Designing a nanobody against a Serratia ANR family regulator

The target is an ANR family transcriptional regulator from Serratia, or possibly one domain of it. The site is a helical surface that mixes hydrophobic side chains with polar and charged ones. Every structure and every change in binding described here comes from computer prediction, not from experiment.

Target sequence: MKNIPYSEATQRAIQHEKAEEFGQAATFWRIAESFAVKPVNQDWAATRAELCEKRHSLTERRALLQESASERAKEAAKTKAKKKMAEALQSHMNKSTSEEA

Starting nanobody: QVQLVESGGGLVQAGDSLRLSCAASGRISSTGNTGWFRQALGKEREFVAVIYGNVEFTYYTDSVKGRFTISRDNAKNTVYLQMNSLKPEDTAVYYCARTRNIYSGYFPKEEYYDYWGQGTQVTVSS

Predicted starting complex, target first:
């Protein structure tokens, strides 16, 4: 009957949920789910975990999209610089060809 | 790509200590969970210990409680397994494993770990 990890895990999950730390809350709900003896407790912990995972995932997706956008901007700047150099070189070659003609 | 490399295995006598290391390279979520598993000759691989990356939580299989301690060094992206009072029945290949994200299910199950090391042999003689 000792389900100390379940009870402690749910208490910590609730604390993190109240603090809007949904990643940590989801983690403790999954720990609680793992130690739940009664099916109703397992289902409840799983439901809470899923809700917290969705809220954390949205926050993390926004952060990743911001990071990815920053990386795309860096790559675009590199490509623009390479294109500028290639256009300058092509312009120089075009001038040389015209003079020969 | 994430790569896990175990080290610290070897041949020791019963009662000795060893510290295993699990170093990760590449980009890994700081919230990923790291577990240790072991496989003795002729047996299925079994869970040993886990340390969570985003919360202060560790858990050990019963046979190692009080003798093994799992810890992490986030600056080195390395997880350790300190194995004290080693017994011949601890002889196995030890694997570290890590989850990609914090939402991994039941930590004793191998299918919830996304990255695996190649293993390090620990042999404890009588």
């Amino acid at each position: 009957m000792k389900n100390i990890p379940y009870s402690e895990a749910t208490q910590r999950a609730i604390q993190h949920e109240k603090a809007e730390e949904f990643g940590q809350a989801a983690t403790f709900w999954r720990i609680a789910e793992s130690f739940a003896v009664k099916p109703v407790n397992q289902d409840w912990a799983a439901t809470r975990a899923e809700l917290c995972e969705k809220r954390h995932s949205l926050t993390e997706r926004r952060a990743l999209l911001q990071e990815s956008a920053s990386e795309r901007a860096k790559e675009a700047a590199k490509t623009k610089a390479k294109k500028k150099m290639a256009e300058a070189l092509q312009s120089h070659m075009n001038k040389s060809t015209s003079e020969e003609a | 790509q994430v790569q896990l490399v175990e080290s610290g295995g070897g041949l020791v006598q019963a009662g000795d200590s060893l510290r295993l290391s699990c170093a990760a390279s590449g980009r890994i979520s700081s919230t990923g969970n790291t577990g240790w598993f072991r496989q003795a000759l002729g047996k299925e691989r079994e869970f040993v210990a886990v340390i969570y990356g985003n919360v202060e939580f560790t858990y050990y299989t019963d046979s190692v409680k009080g003798r093994f301690t799992i810890s992490r060094d986030n600056a080195k992206n390395t997880v350790y397994l300190q194995m004290n009072s080693l017994k011949p029945e601890d002889t196995a290949v030890y694997y570290c494993a890590r989850t990609r994200n914090i939402y991994s299910g039941y930590f004793p199950k191998e299918e919830y770990y996304d990255y695996w090391g190649q293993g390090t042999q620990v042999t404890v003689s009588s």

Numbering is sequential along each chain, not by an antibody scheme. The starting binder touches the site with two loops, CDR2 (including positions 52 to 59) and CDR3 (including 102 to 107). Each round mutates the incumbent, the best design so far. Mutations always refer to the binder.

1. Does Arg27Trp/Ser104Arg undermine what the starting design does well? No, predicted binding keeps pace, and the incumbent stays. Position 27, in CDR1, makes no lasting contact with either side chain. Ser104 only grazes the target's Arg30, and arginine finds no partner, so little is gained or lost.

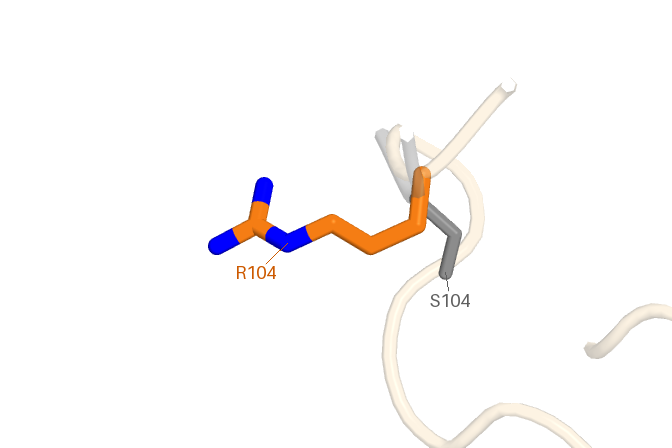
Ser104Arg, with no target residue near enough to draw; close-ups show old side chains in gray, new ones in orange and target residues in blue. In every panel, a dashed line is a polar contact in that particular model; some don't hold up in repeat predictions, and the text doesn't count them.

2. How does Asn54Glu/Val55Ile/Glu56Ile affect binding? Unfavourably: predicted binding suffers. In the incumbent, Asn54 hydrogen-bonds to the target's Thr27, Val55 rests against Gln24, Thr27 and Phe28, and Glu56 has a backbone hydrogen bond with Arg12. The variant cannot be placed reliably. Larger side chains at 54 and 55 may crowd this part of CDR2.

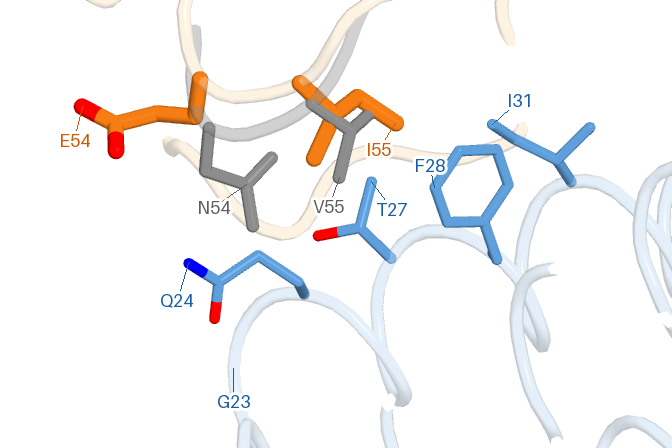
Val55Ile and Asn54Glu beside the target's Gln24, Thr27 and Phe28.

3. Would Tyr52Arg/Ile102Lys/Tyr103Phe impair recognition? Yes, predicted recognition falls sharply. Tyr52 lies against the target's Thr27 and Ile31, Ile102 brushes Gly23 and Thr27, and Tyr103 meets Ala26, Glu53 and His56. No dependable pose emerges, but placing two positive charges against largely uncharged surface is plausibly costly.

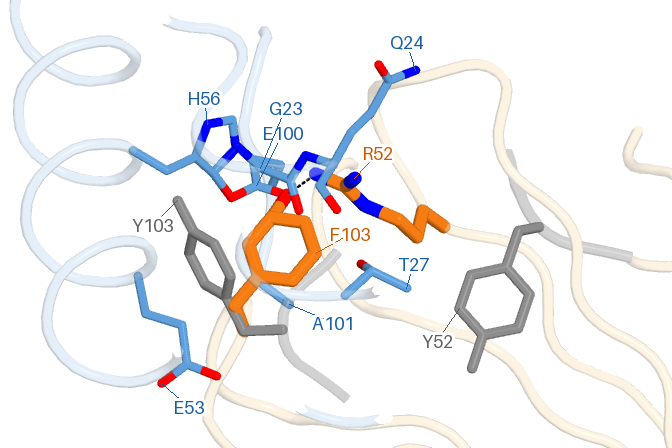
Tyr103Phe and Tyr52Arg near the target's Thr27, Glu53 and His56.

4. Does Val55Ile/Phe107Tyr undermine the incumbent? Yes, the prediction is weaker binding. Isoleucine adds a carbon where Val55 meets the target's Gln24, Thr27 and Phe28, and tyrosine adds a hydroxyl to the ring touching Phe35. The variant's pose is uncertain, so either small addition could be responsible.

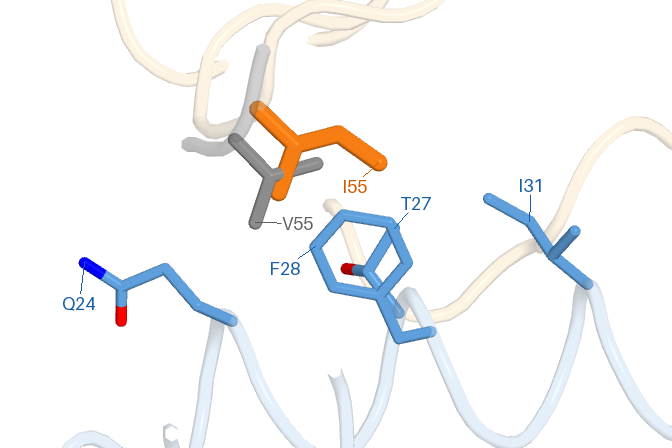
Val55Ile beside the target's Gln24, Thr27, Phe28 and Ile31.

5. What does Glu56Asp/Gly105Arg/Tyr106Gly do to binding? The effect is favourable: predicted binding improves, and this becomes the incumbent. Gly105 only skimmed the target's Ser34, whereas Arg105 lies along Arg30 and forms a salt bridge with Glu33. The binder shifts, and its Ile102 gains a backbone hydrogen bond with Thr27. Meanwhile Gly106 gives up the tyrosine's contact with Ser34, and Asp56 only grazes Arg12. The new charge pair is an appealing explanation, though none of the mutations is tested alone.

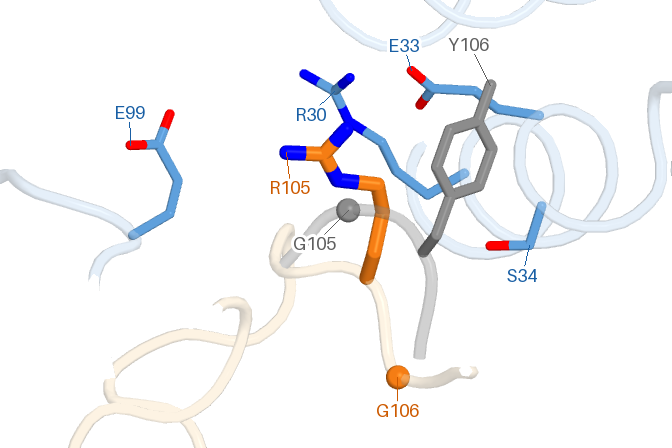
Gly105Arg and Tyr106Gly near the target's Arg30, Glu33 and Ser34, with the old binder overlaid on the new pose.

6. Is it true that Tyr52Asp/Tyr103Trp would impair recognition? True, it is predicted to be much poorer, with no trustworthy pose. Aspartate replaces a ring covering the target's Thr27 and Ile31 with a short, charged group. Tryptophan may also be too bulky for the space by Ala26, Glu53 and His56.

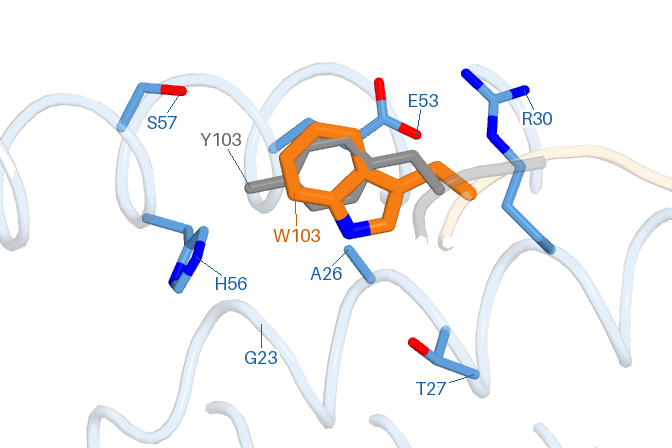
Tyr103Trp near the target's Ala26, Glu53 and His56.

7. Does Val55Leu/Tyr59Val/Ile102His undermine the incumbent's hold? Yes, severely, according to the prediction. Leucine reshapes the side chain facing the target's Phe28, valine removes the ring touching Phe35, and histidine replaces a residue whose backbone bonds to Thr27. Without a credible pose, these effects cannot be separated.

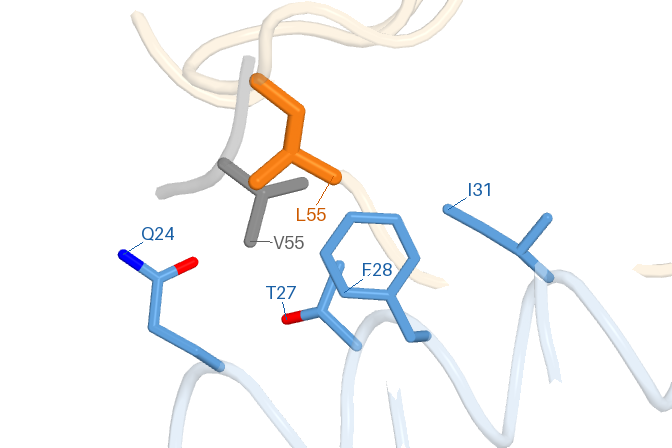
Val55Leu beside the target's Gln24, Thr27 and Phe28.

8. How would you characterise Tyr59Asp/Glu111Lys? Very unfavourable: predicted binding drops steeply. Tyr59 rests on the target's Phe35, and Asp59 loses that contact. The binder moves, and its Arg105 comes away from the target's Arg30. Position 111, in CDR3, has no stable contact before or after, so the missing ring is the likelier cause.

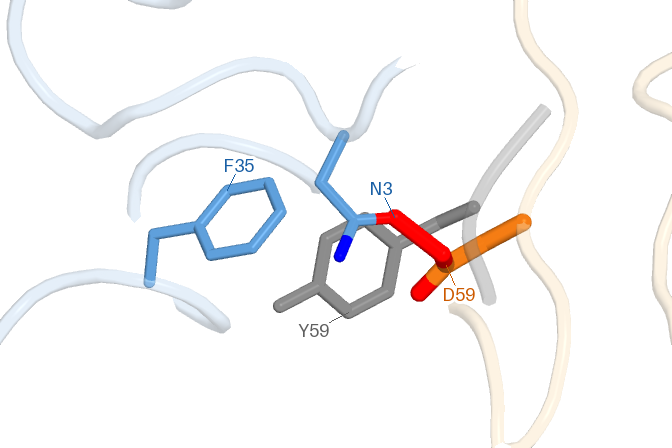
Tyr59Asp near the target's Asn3 and Phe35.

9. Would Glu110Gly/Glu111Trp/Tyr113Phe impair recognition? Yes, it is predicted to weaken. None of these CDR3 positions holds the target in either design. Yet the pose changes, and the binder loses Phe57's contact with Phe35 and Ile102's backbone bond with Thr27. These outlying residues may help to shape the loop.

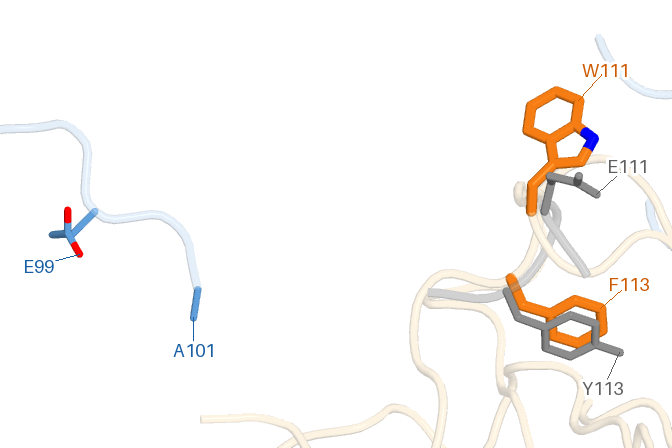
Glu111Trp and Tyr113Phe with the target's Glu99 and Ala101.

10. Does Asn54Arg/Phe107Leu undermine the incumbent? Yes, the modelled loss is large. Asn54 hydrogen-bonds to the target's Thr27 and the backbone of Gly23, while Arg54 merely brushes His56. Leu107 still touches Ser34 and Phe35, but without Phe107's backbone bond to Ser34. As the binder shifts, Tyr103 gains a hydrogen bond to His56 and Ile102 loses its bond to Thr27. Arginine is probably too long to do asparagine's job.

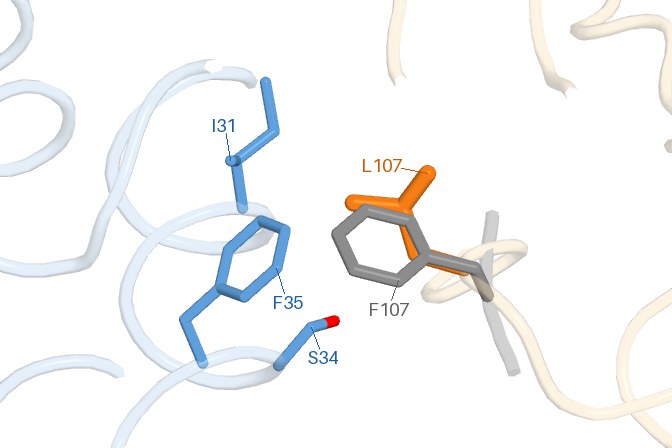
Phe107Leu beside the target's Ile31, Ser34 and Phe35.

11. What is the effect of Tyr103His/Glu111Asn/Tyr113Leu? Strongly unfavourable: computed binding is far weaker. His103 keeps the target's Glu53 and adds a backbone hydrogen bond with Arg30, but abandons Ala26 and His56. Positions 111 and 113 still make no lasting contact. In the shifted pose, the binder's Phe57, Tyr59 and Arg105 pick up Glu8, Pro5 and Glu33 respectively, while Phe57 leaves Phe35, Ile102 loses its Thr27 bond and Arg105 leaves Arg30. The new contacts apparently cannot replace the old.

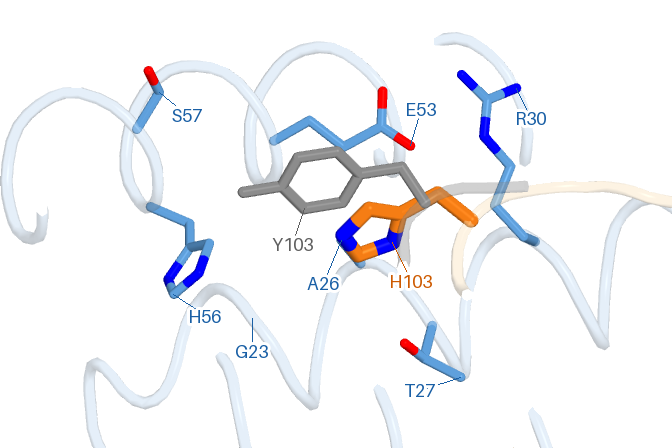
Tyr103His near the target's Ala26, Arg30, Glu53 and His56.

12. Is it true that Tyr52Met/Val55Lys/Asp114Gln would impair recognition? True, the predicted decline is steep, and no convincing pose is found. Methionine lacks the flat ring that covers the target's Thr27 and Ile31, and lysine brings a charge to where valine meets Phe28. Asp114, in CDR3, has no regular contact, so suspicion falls mainly on CDR2.

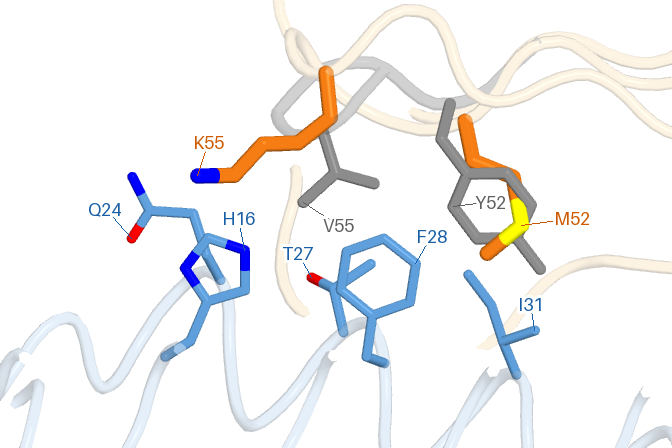
Val55Lys and Tyr52Met near the target's Thr27, Phe28 and Ile31, with the variant overlaid on the earlier pose.

13. Does Ile102Glu/Tyr103Ile undermine what the incumbent does well? No, it is predicted to build on it, and becomes the new incumbent, retaining the round 5 mutations. Position 102 trades its backbone bond with the target's Thr27 for a hydrogen bond to His56, a natural partner for glutamate. Ile103 keeps tyrosine's contacts with Ala26, Glu53 and His56 and adds Gly23. A compact, branched side chain may fit here better than a ring, though the two mutations are only tested together.

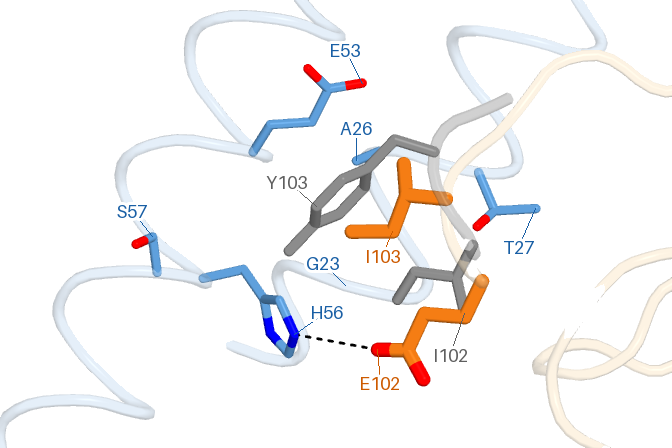
Tyr103Ile and Ile102Glu near the target's Gly23, Ala26, Glu53 and His56.

14. How does Tyr52Gly/Arg105Ile affect binding? Very unfavourably: predicted binding suffers badly, and the pose is unresolved. Glycine removes the side chain covering the target's Thr27 and Ile31. Isoleucine ends Arg105's like-charge encounter with Arg30, but cannot form its salt bridge with Glu33. Either loss could matter.

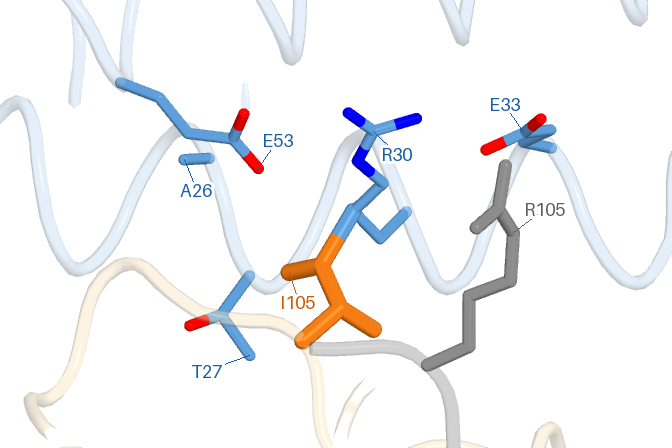
Arg105Ile near the target's Arg30 and Glu33.

15. Would Asn54Asp/Ser104Gly impair recognition? Yes, the prediction is worse. Asp54 keeps asparagine's packing and hydrogen bond with the target's Thr27, and Gly104 adds a backbone bond to that residue where serine had no firm contact. However, the binder's Arg105 loses its salt bridge with Glu33. A flexible glycine next door may unsettle it.

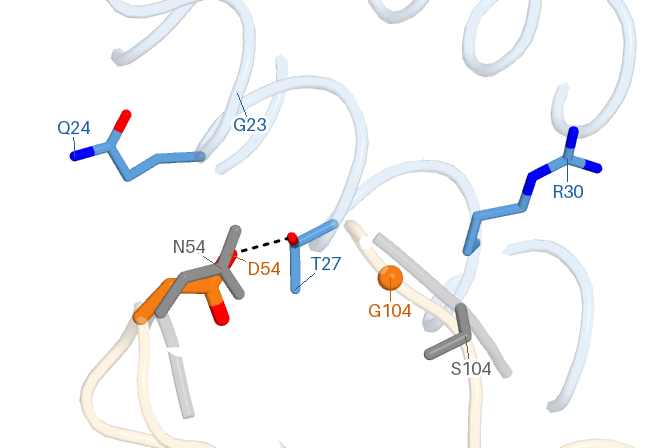
Asn54Asp and Ser104Gly near the target's Gly23, Thr27 and Arg30.

16. Does Asp56Gln/Phe57Met/Phe107Leu undermine the incumbent? Yes, predicted binding is much weaker. Gln56 lacks the backbone bond that Asp56 makes with the target's Arg12 in this incumbent. Met57 keeps Phe28 and Ile31 but exchanges Phe35 for Ile4, while Leu107 still touches Ser34 and Phe35. The binder shifts: Tyr59 reaches Asn3, Asn54 no longer packs against Thr27, and Arg105 loses its salt bridge. Removing two rings beside Phe35 may loosen the whole arrangement.

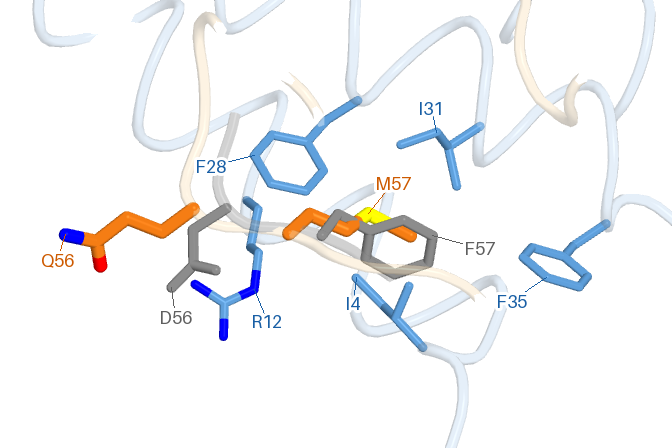
Phe57Met and Asp56Gln near the target's Arg12, Phe28, Ile31 and Phe35.

The best design overall comes from round 13 and carries Glu56Asp/Ile102Glu/Tyr103Ile/Gly105Arg/Tyr106Gly. It is predicted to bind far better than the start, with moderate confidence in the modelled interface.

Final nanobody: QVQLVESGGGLVQAGDSLRLSCAASGRISSTGNTGWFRQALGKEREFVAVIYGNVDFTYYTDSVKGRFTISRDNAKNTVYLQMNSLKPEDTAVYYCARTRNEISRGFPKEEYYDYWGQGTQVTVSS

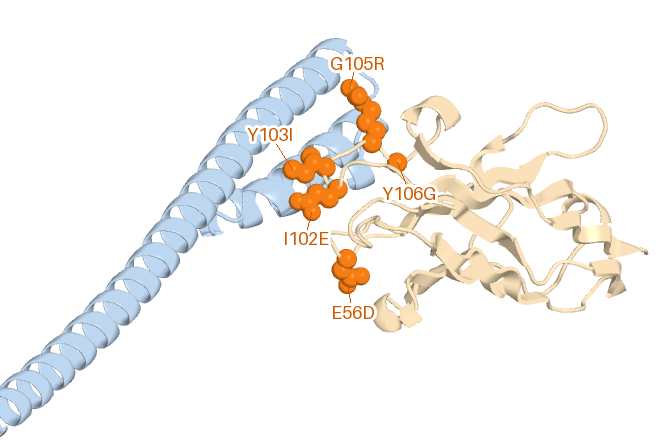
The whole final complex, with the target in pale blue, the binder in pale orange and side chains that differ from the start as orange spheres.

What does this target want from a binder? The predictions favour aromatic rings at binder positions 52, 57, 59 and 107, covering the target's Thr27, Phe28, Ile31 and Phe35. They also favour a small valine at 55, an asparagine at 54 bonding to Thr27, and a backbone at 56 within reach of Arg12. In CDR3, they favour glutamate at 102 for the target's His56, isoleucine at 103 against Gly23, Ala26, Glu53 and His56, and arginine at 105 for Glu33.

They discourage replacing Tyr52 or Tyr59, enlarging Val55, adding charge at 52, 54, 55 or 59, and assuming that CDR3 residues outside the contact surface are free to change. Because every round combines mutations, these preferences are inferences about individual positions.